# Minibinder design against an NADPH-dependent FMN reductase-like domain

The target is an NADPH-dependent FMN reductase-like domain-containing protein from Paenibacillaceae.

Target sequence: MNITIIAGSNHSAATSTRLSEYIKHLAVQEGHNVTLIDLYRTPLPFYSPEDTHGGHQALEGFKHALLEADGIVLATPEYHSGISGVLKNALDHVGQDHFNNKAVLSVSSAGGAVAVSSLTQLQTIVRNLHGINCPEWISIGGDQRKSFRVDVAFADIHPDVDLRVRRVVRSFLGLAQQLTASVTK

Starting binder sequence: GEPDRILLDVTMKYIEELIEDITPDSNREFLEEDIMAYDQALDDAREQLPPEVVEEFEALLQRFKEAVAQ

Predicted starting complex, target first:
């Protein structure tokens, strides 16, 4: 399958970015074609209904990767109980054609214990885009963030955190496969 | 419709596997997060699917909550 992962962080050492890299690693191991878009490294223009940004290569690539996706992963830090501004801006550029009937996994990180408010917001946006929310989500908070520092090898991720991430990714990929099979048949 | 039914069937199968995999060493904080996520999925299913189908999911979610509480 084609899996598109959007890392919605605005800095290079983000937990949500490293977690997105791990999810890519897991999905590639399962034989999927994975596109990871890091919105810090590949920034998009600010959305305006008056400007199509024609010829903007990063925006065209972003839209194409979502259009081609069979499953979508949206990853964000939690800022003020919400998703990042860079992720919200990216989502403002796309519509139902990019998300309709596709499995979507919501992923968040926070400095505090649990980053649930941003997950609920993501799932509301996805529902409005006619995406199919994977009911399981990934929330990485507090000490769990230690597993996703850039200097930590994937083999050194805490076993409980690793078990959680692997189970949710498996569920998401299973959902994406069933939804894709129903459309293509 | 059909995508909502596929979601429910996949989710119910996954919950059944989770119930079987719970041990005394299972991380209860992650299982409580799953309960929160599944409660939201139940609310969504009530809007999209017939009551008879939703009752099946609700019953399974109750079994999961009981298994987590042990």
């Amino acid at each position: 399958m084609n899996i598109t992962i959007i890392a919605g962080s605005n800095h290079s050492a983000a937990t949500s970015t490293r977690l997105s890299e791990y999810i890519k690693h897991l999905a590639v191991q399962e034989g999927h074609n994975v596109t990871l878009i890091d919105l810090y490294r590949t920034p998009l223009p600010f959305y305006s209904p008056e400007d199509t940004h024609g010829g903007h290569q990063a925006l065209e690539g972003f839209k194409h990767a979502l259009l081609e996706a069979d499953g979508i992963v949206l990853a964000t830090p939690e800022y003020h109980s919400g998703i990042s501004g860079v992720l919200k801006n990216a989502l403002d550029h796309v519509g139902q054609d990019h998300f309709n009937n596709k499995a979507v996994l919501s992923v968040s990180s926070a400095g505090g214990a649990v980053a649930v408010s941003s997950l609920t917001q993501l799932q509301t946006i996805v529902r409005n885009l006619h995406g199919i929310n994977c009911p399981e989500w990934i929330s990485i908070g507090g000490d769990q963030r230690k597993s996703f520092r850039v200097d930590v090898a994937f083999a050194d991720i805490h076993p409980d955190v690793d078990l959680r991430v692997r189970r949710v990714v498996r569920s998401f990929l299973g959902l994406a496969q069933q939804l894709t099979a129903s459309v293509t048949k | 419709g059909e995508p909502d039914r596929i979601l429910l069937d996949v989710t119910m199968k996954y919950i059944e596997e989770l119930i079987e995999d719970i041990t005394p060493d299972s991380n209860r904080e992650f299982l409580e997060e799953d309960i929160m996520a599944y409660d939201q999925a139940l609310d969504d299913a009530r809007e999209q699917l017939p009551p008879e189908v939703v009752e099946e999911f609700e019953a399974l979610l109750q079994r999961f909550k009981e298994a987590v509480a042990q």

All structures and binding effects here are computed rather than measured, and may be mistaken.

Round 1. The T11Y variant tested here, written in full as T11->Y + N27->Y + F30->L + E33->D, is predicted to lose much of the starting binder's affinity. Originally, T11 in helix 1 rests on target P135, and F30 in helix 2 lies against target Q144, D160, V161 and R164. Loop residue N27 and helix 2 residue E33 only graze the target. The variant has no reliable pose, so no individual mutation can be blamed. The starting design remains the reference.

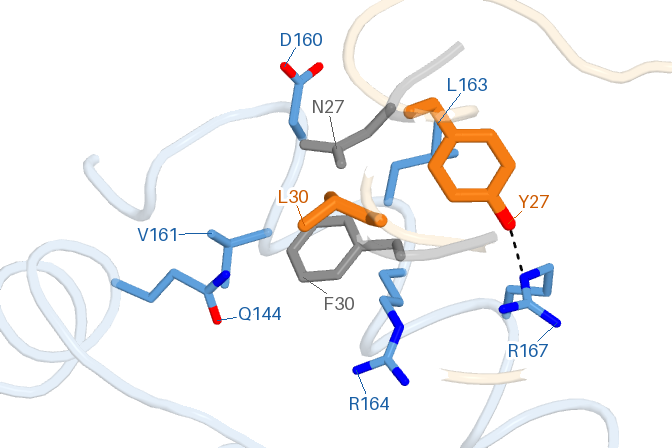
F30->L and N27->Y near target Q144, D160, V161 and R164, with old side chains gray, new ones orange and target residues blue. In every panel, a dashed line is a polar contact in that particular model; the description keeps to bonds found in a majority of the models.

Round 2. Predicted binding after V10->F: improved. In helix 1, valine contacts target L175 and Q178, while phenylalanine also reaches S171 and G174. Glycine has no side chain, which probably leaves room for the ring to lie against the target helix. This variant becomes the reference.

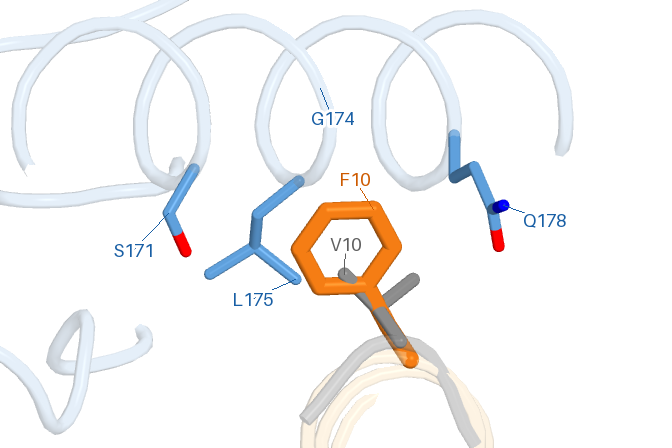
V10->F with target S171, G174, L175 and Q178.

Round 3. D34->Q likely makes the binder much looser than the reference. D34, in helix 2, forms a salt bridge with target R164. Glutamine is longer and uncharged, and the variant cannot be placed on the target with confidence, suggesting that the charge pair helps anchor this helix. D34 stays.

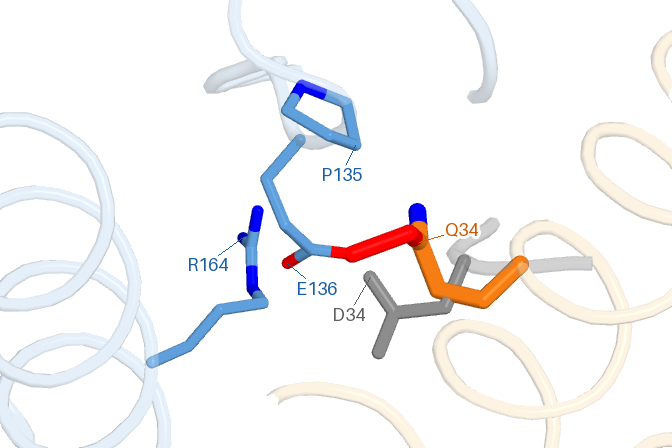
D34->Q with target P135, E136 and R164.

Round 4. Computed affinity following A41->Y turns out higher. Both residues contact target P135 from helix 2, so the gain involves no new partner. Aromatic rings stack well on proline, and tyrosine may cover it more fully than alanine does. Y41 is carried forward.

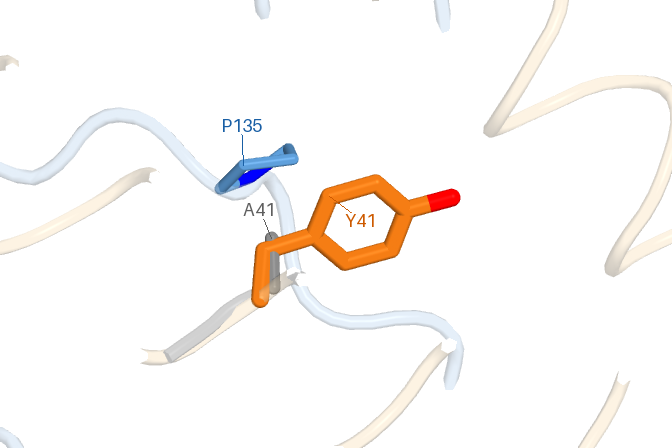
A41->Y with target P135.

Round 5. If you make Y14->M + A37->G + Q40->L + Q48->N, predicted binding goes up. In helix 1, M14 retains tyrosine's contact with target S171 but gives up E136 and a hydrogen bond to the R167 backbone. In helix 2, G37 only brushes target W137, where alanine sat against it. L40 trades a hydrogen bond with target T120 for packing on W137, and N48 loses a marginal contact with target R127.

Binder M36 now also meets W137, D34 adds a salt bridge to R167, and F30 gains a backbone hydrogen bond with target R164. Closer seating of helix 2 could explain the gain, though no mutation can be credited alone. All four enter the reference.

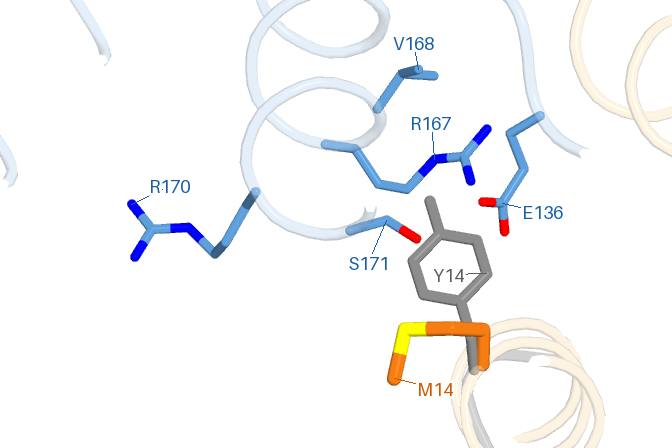
Y14->M with target E136, R167 and S171.

Round 6. The E2->R + D4->S + F10->V + Y41->E variant is expected to lose a great deal of affinity. At the binder's N-terminus, R2 settles against target S182 and S4 loses a faint contact with target I132. V10 no longer reaches target S171 and G174, and E41 scarcely meets P135. Binder T11 also leaves P135, and F30 leaves target D160 and V161. Removing both rings that helped earlier is a plausible cause, and the variant is dropped.

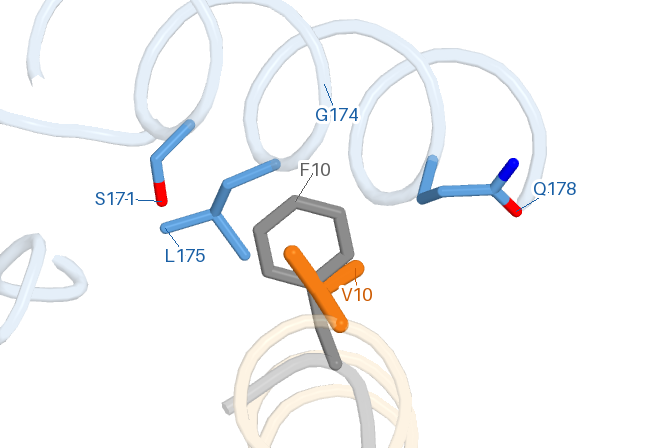
F10->V with target S171, G174, L175 and Q178.

Round 7. Predicted binding after E2->Q + G37->V + Y41->I + D44->E: sharply reduced. Position 2 still just grazes target S182. Locally, helix 2 looks well engaged: V37 contacts target P135 and W137, I41 stays on P135, and E44 preserves the salt bridge to target R127. However, binder M14 moves from target S171 to P135 and E136, and F30 loses target Q144 and D160. The added bulk at 37 may displace the binder, but this combination cannot establish that. The reference stands.

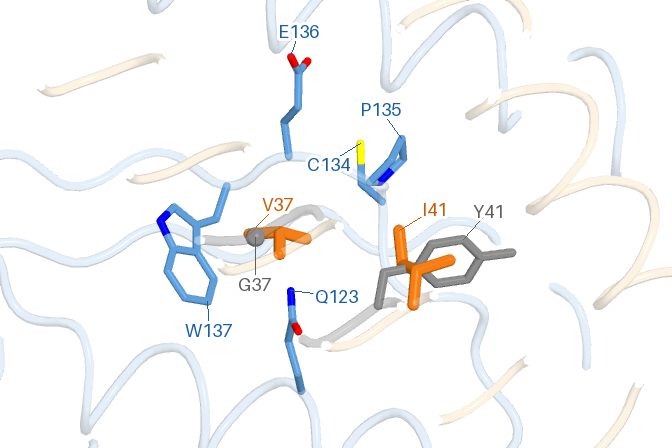
G37->V and Y41->I with target P135, E136 and W137.

Round 8. Y38->F likely makes the binder looser than the reference. Y38, in helix 2, lies against target P135 and E136 and hydrogen bonds to E136. Without the hydroxyl, only the P135 contact survives. Binder D34 ends up near the like-charged E136, while F10, M14 and F30 lose target Q178, S171 and V161, respectively. The hydroxyl appears to satisfy the glutamate and steady the pose, and Y38 is retained.

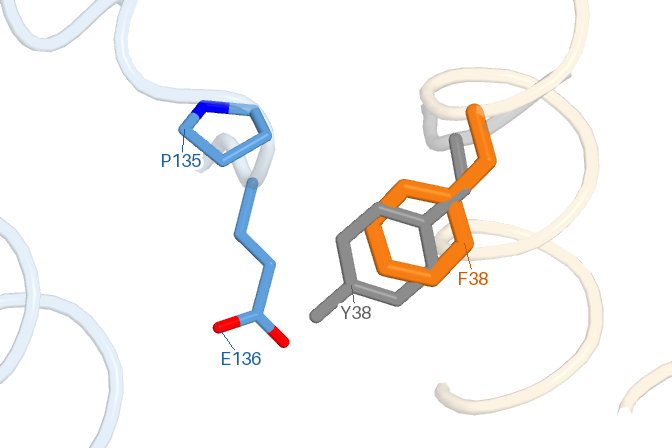
Y38->F with target P135 and E136.

Round 9. Modelled affinity following E2->K + I6->M + F10->Y + Y41->V turns out lower. K2 remains at the fringe of target S182. In helix 1, M6 adds S182 to isoleucine's contacts with target Q178 and L179, and Y10 keeps phenylalanine's partners while hydrogen bonding to the target backbone at S171 and L175. V41 still touches target P135, but binder P3 loses target N101, and F30 loses D160 and V161. Giving up the ring at 41 may outweigh the additions, although its effect is not isolated. None of these mutations is kept.

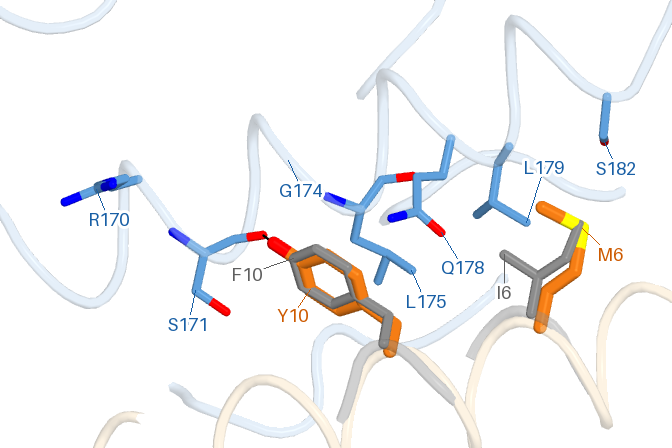
F10->Y and I6->M with target S171, G174, L175, Q178, L179 and S182.

Round 10. If you make D34->Q in the current reference, predicted binding again goes down steeply. The aspartate now pairs with both target R164 and R167, whereas glutamine only skims E136 and R167. Binder P3, M14 and F30 also lose contacts. The same result in two backgrounds supports a need for negative charge here, so D34 stays.

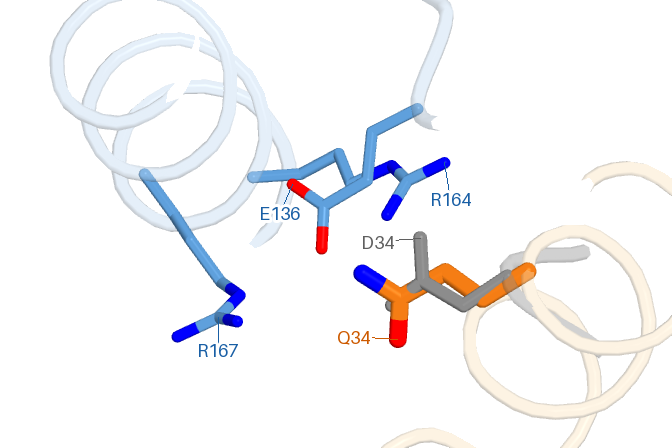
D34->Q with target E136, R164 and R167.

Round 11. The E33->Q variant is predicted to keep roughly the same affinity. E33 contacts target V114 and W137, hydrogen bonds to W137 and forms a salt bridge with R164. Glutamine keeps V114 and the hydrogen bond, and adds a bond to the target S139 backbone. Its own salt bridge disappears, as does that between binder D34 and target R167. The new bond may compensate, and charge seems less important at 33 than at 34. The reference keeps E33.

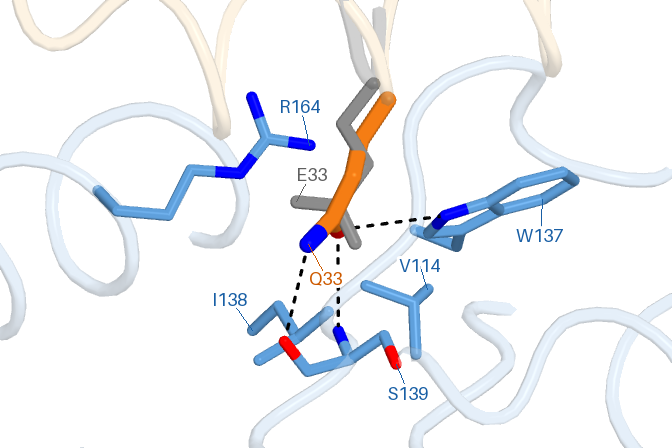
E33->Q with target V114, W137, S139 and R164.

Round 12. Predicted binding after L18->V: essentially unchanged. Either side chain rests against target R167 from helix 1, so a smaller hydrophobic residue seems sufficient. The salt bridge from binder E33 to target R164 is lost, again without evident cost. L18 is retained.

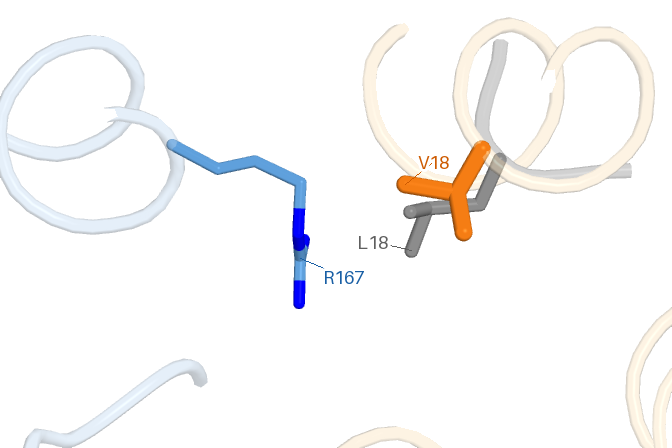
L18->V with target R167.

Round 13. N27->L + E33->F + D34->R + Y38->R likely makes the binder far looser than the reference. These mutations remove the groups that hydrogen bond to target D160, W137 and E136, along with the acids facing R164 and R167. No dependable pose emerges. Repulsion between binder R34 and the target arginines is a reasonable suspect, though the changes cannot be separated. The variant is discarded.

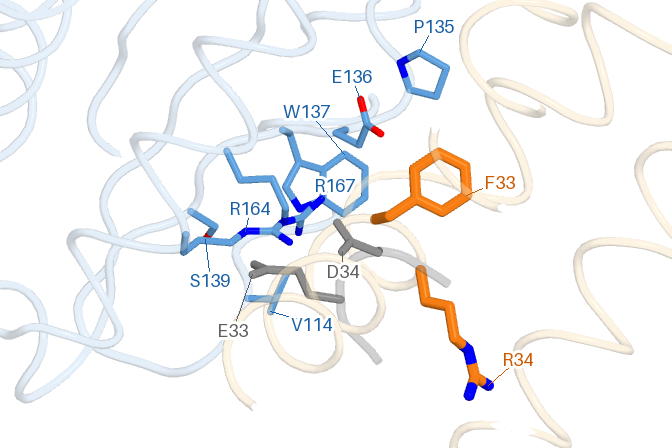
E33->F and D34->R, laid onto the reference pose, with target V114, W137, R164 and R167.

Round 14. Computed affinity following L7->Q turns out about the same. L7, in helix 1, contacts target I132, P135 and L175. Glutamine loses P135 but hydrogen bonds to the target N133 backbone, which may offset the reduced packing. Binder P3 and E33 also release target I132 and V114, respectively. L7 stays.

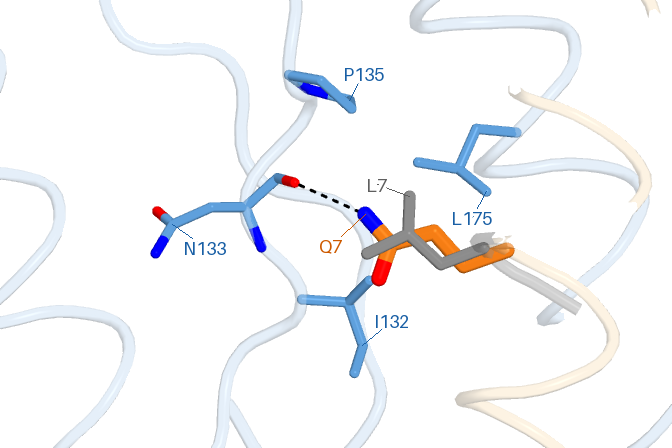
L7->Q with target I132, N133, P135 and L175.

Round 15. If you make G37->V alone, predicted binding goes down sharply. Valine presses on target W137, which glycine hardly touches. As in round 7, binder M14 shifts from target S171 to P135 and E136. F10 also swaps target Q178 for P135, and F30 loses V161. A branched side chain probably wedges helix 2 out of position, so G37 is kept.

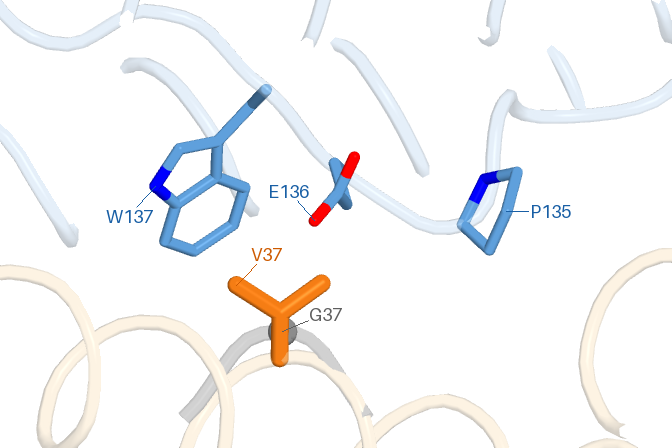
G37->V with target P135, E136 and W137.

Round 16. The F30->I variant is expected to lose affinity. Isoleucine still contacts target D160 and R164, but loses Q144, V161 and the backbone hydrogen bond with R164. Added packing between binder E33 and R164 apparently cannot make up for the broad ring. F30 stays.

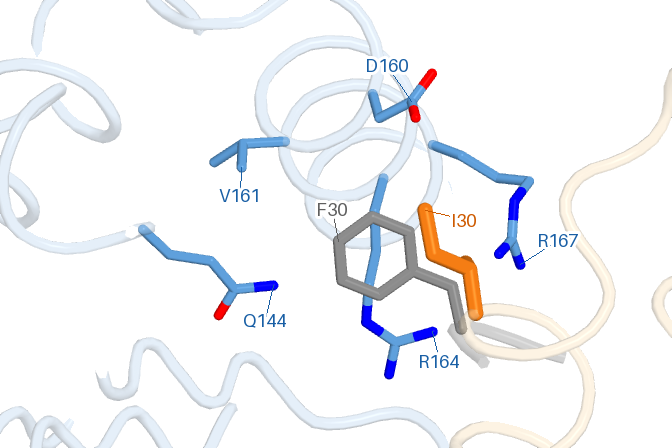
F30->I with target Q144, D160, V161 and R164.

The best design overall is the round 5 reference, carrying V10->F + Y14->M + A37->G + Q40->L + A41->Y + Q48->N. It has a confidently modelled interface and is predicted to bind far better than the starting design.

Final binder sequence: GEPDRILLDFTMKMIEELIEDITPDSNREFLEEDIMGYDLYLDDARENLPPEVVEEFEALLQRFKEAVAQ

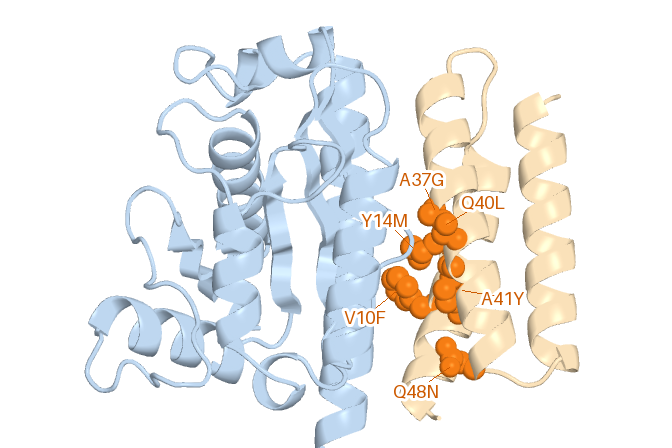
The final complex, with the target pale blue, the binder pale orange and side chains that differ from the start as orange spheres.

For this target, the predictions favor aromatic side chains at binder positions 10, 30 and 41: phenylalanine over target S171, G174 and L175, phenylalanine across Q144, D160, V161 and R164, and tyrosine on P135. They also favor aspartate at 34, facing target R164 and R167, and tyrosine at 38, with its hydroxyl on E136. Position 37 should stay very small, allowing helix 2 to sit close to target W137, where binder M36 and L40 pack.

Glutamine appears tolerated at binder positions 7 and 33, as does valine at 18. The predictions argue against neutralizing D34, removing the Y38 hydroxyl, replacing the rings at 10 and 30 with smaller branched residues, or filling position 37 with valine. An extra local contact is not expected to help if it shifts the rest of the binder off its partners.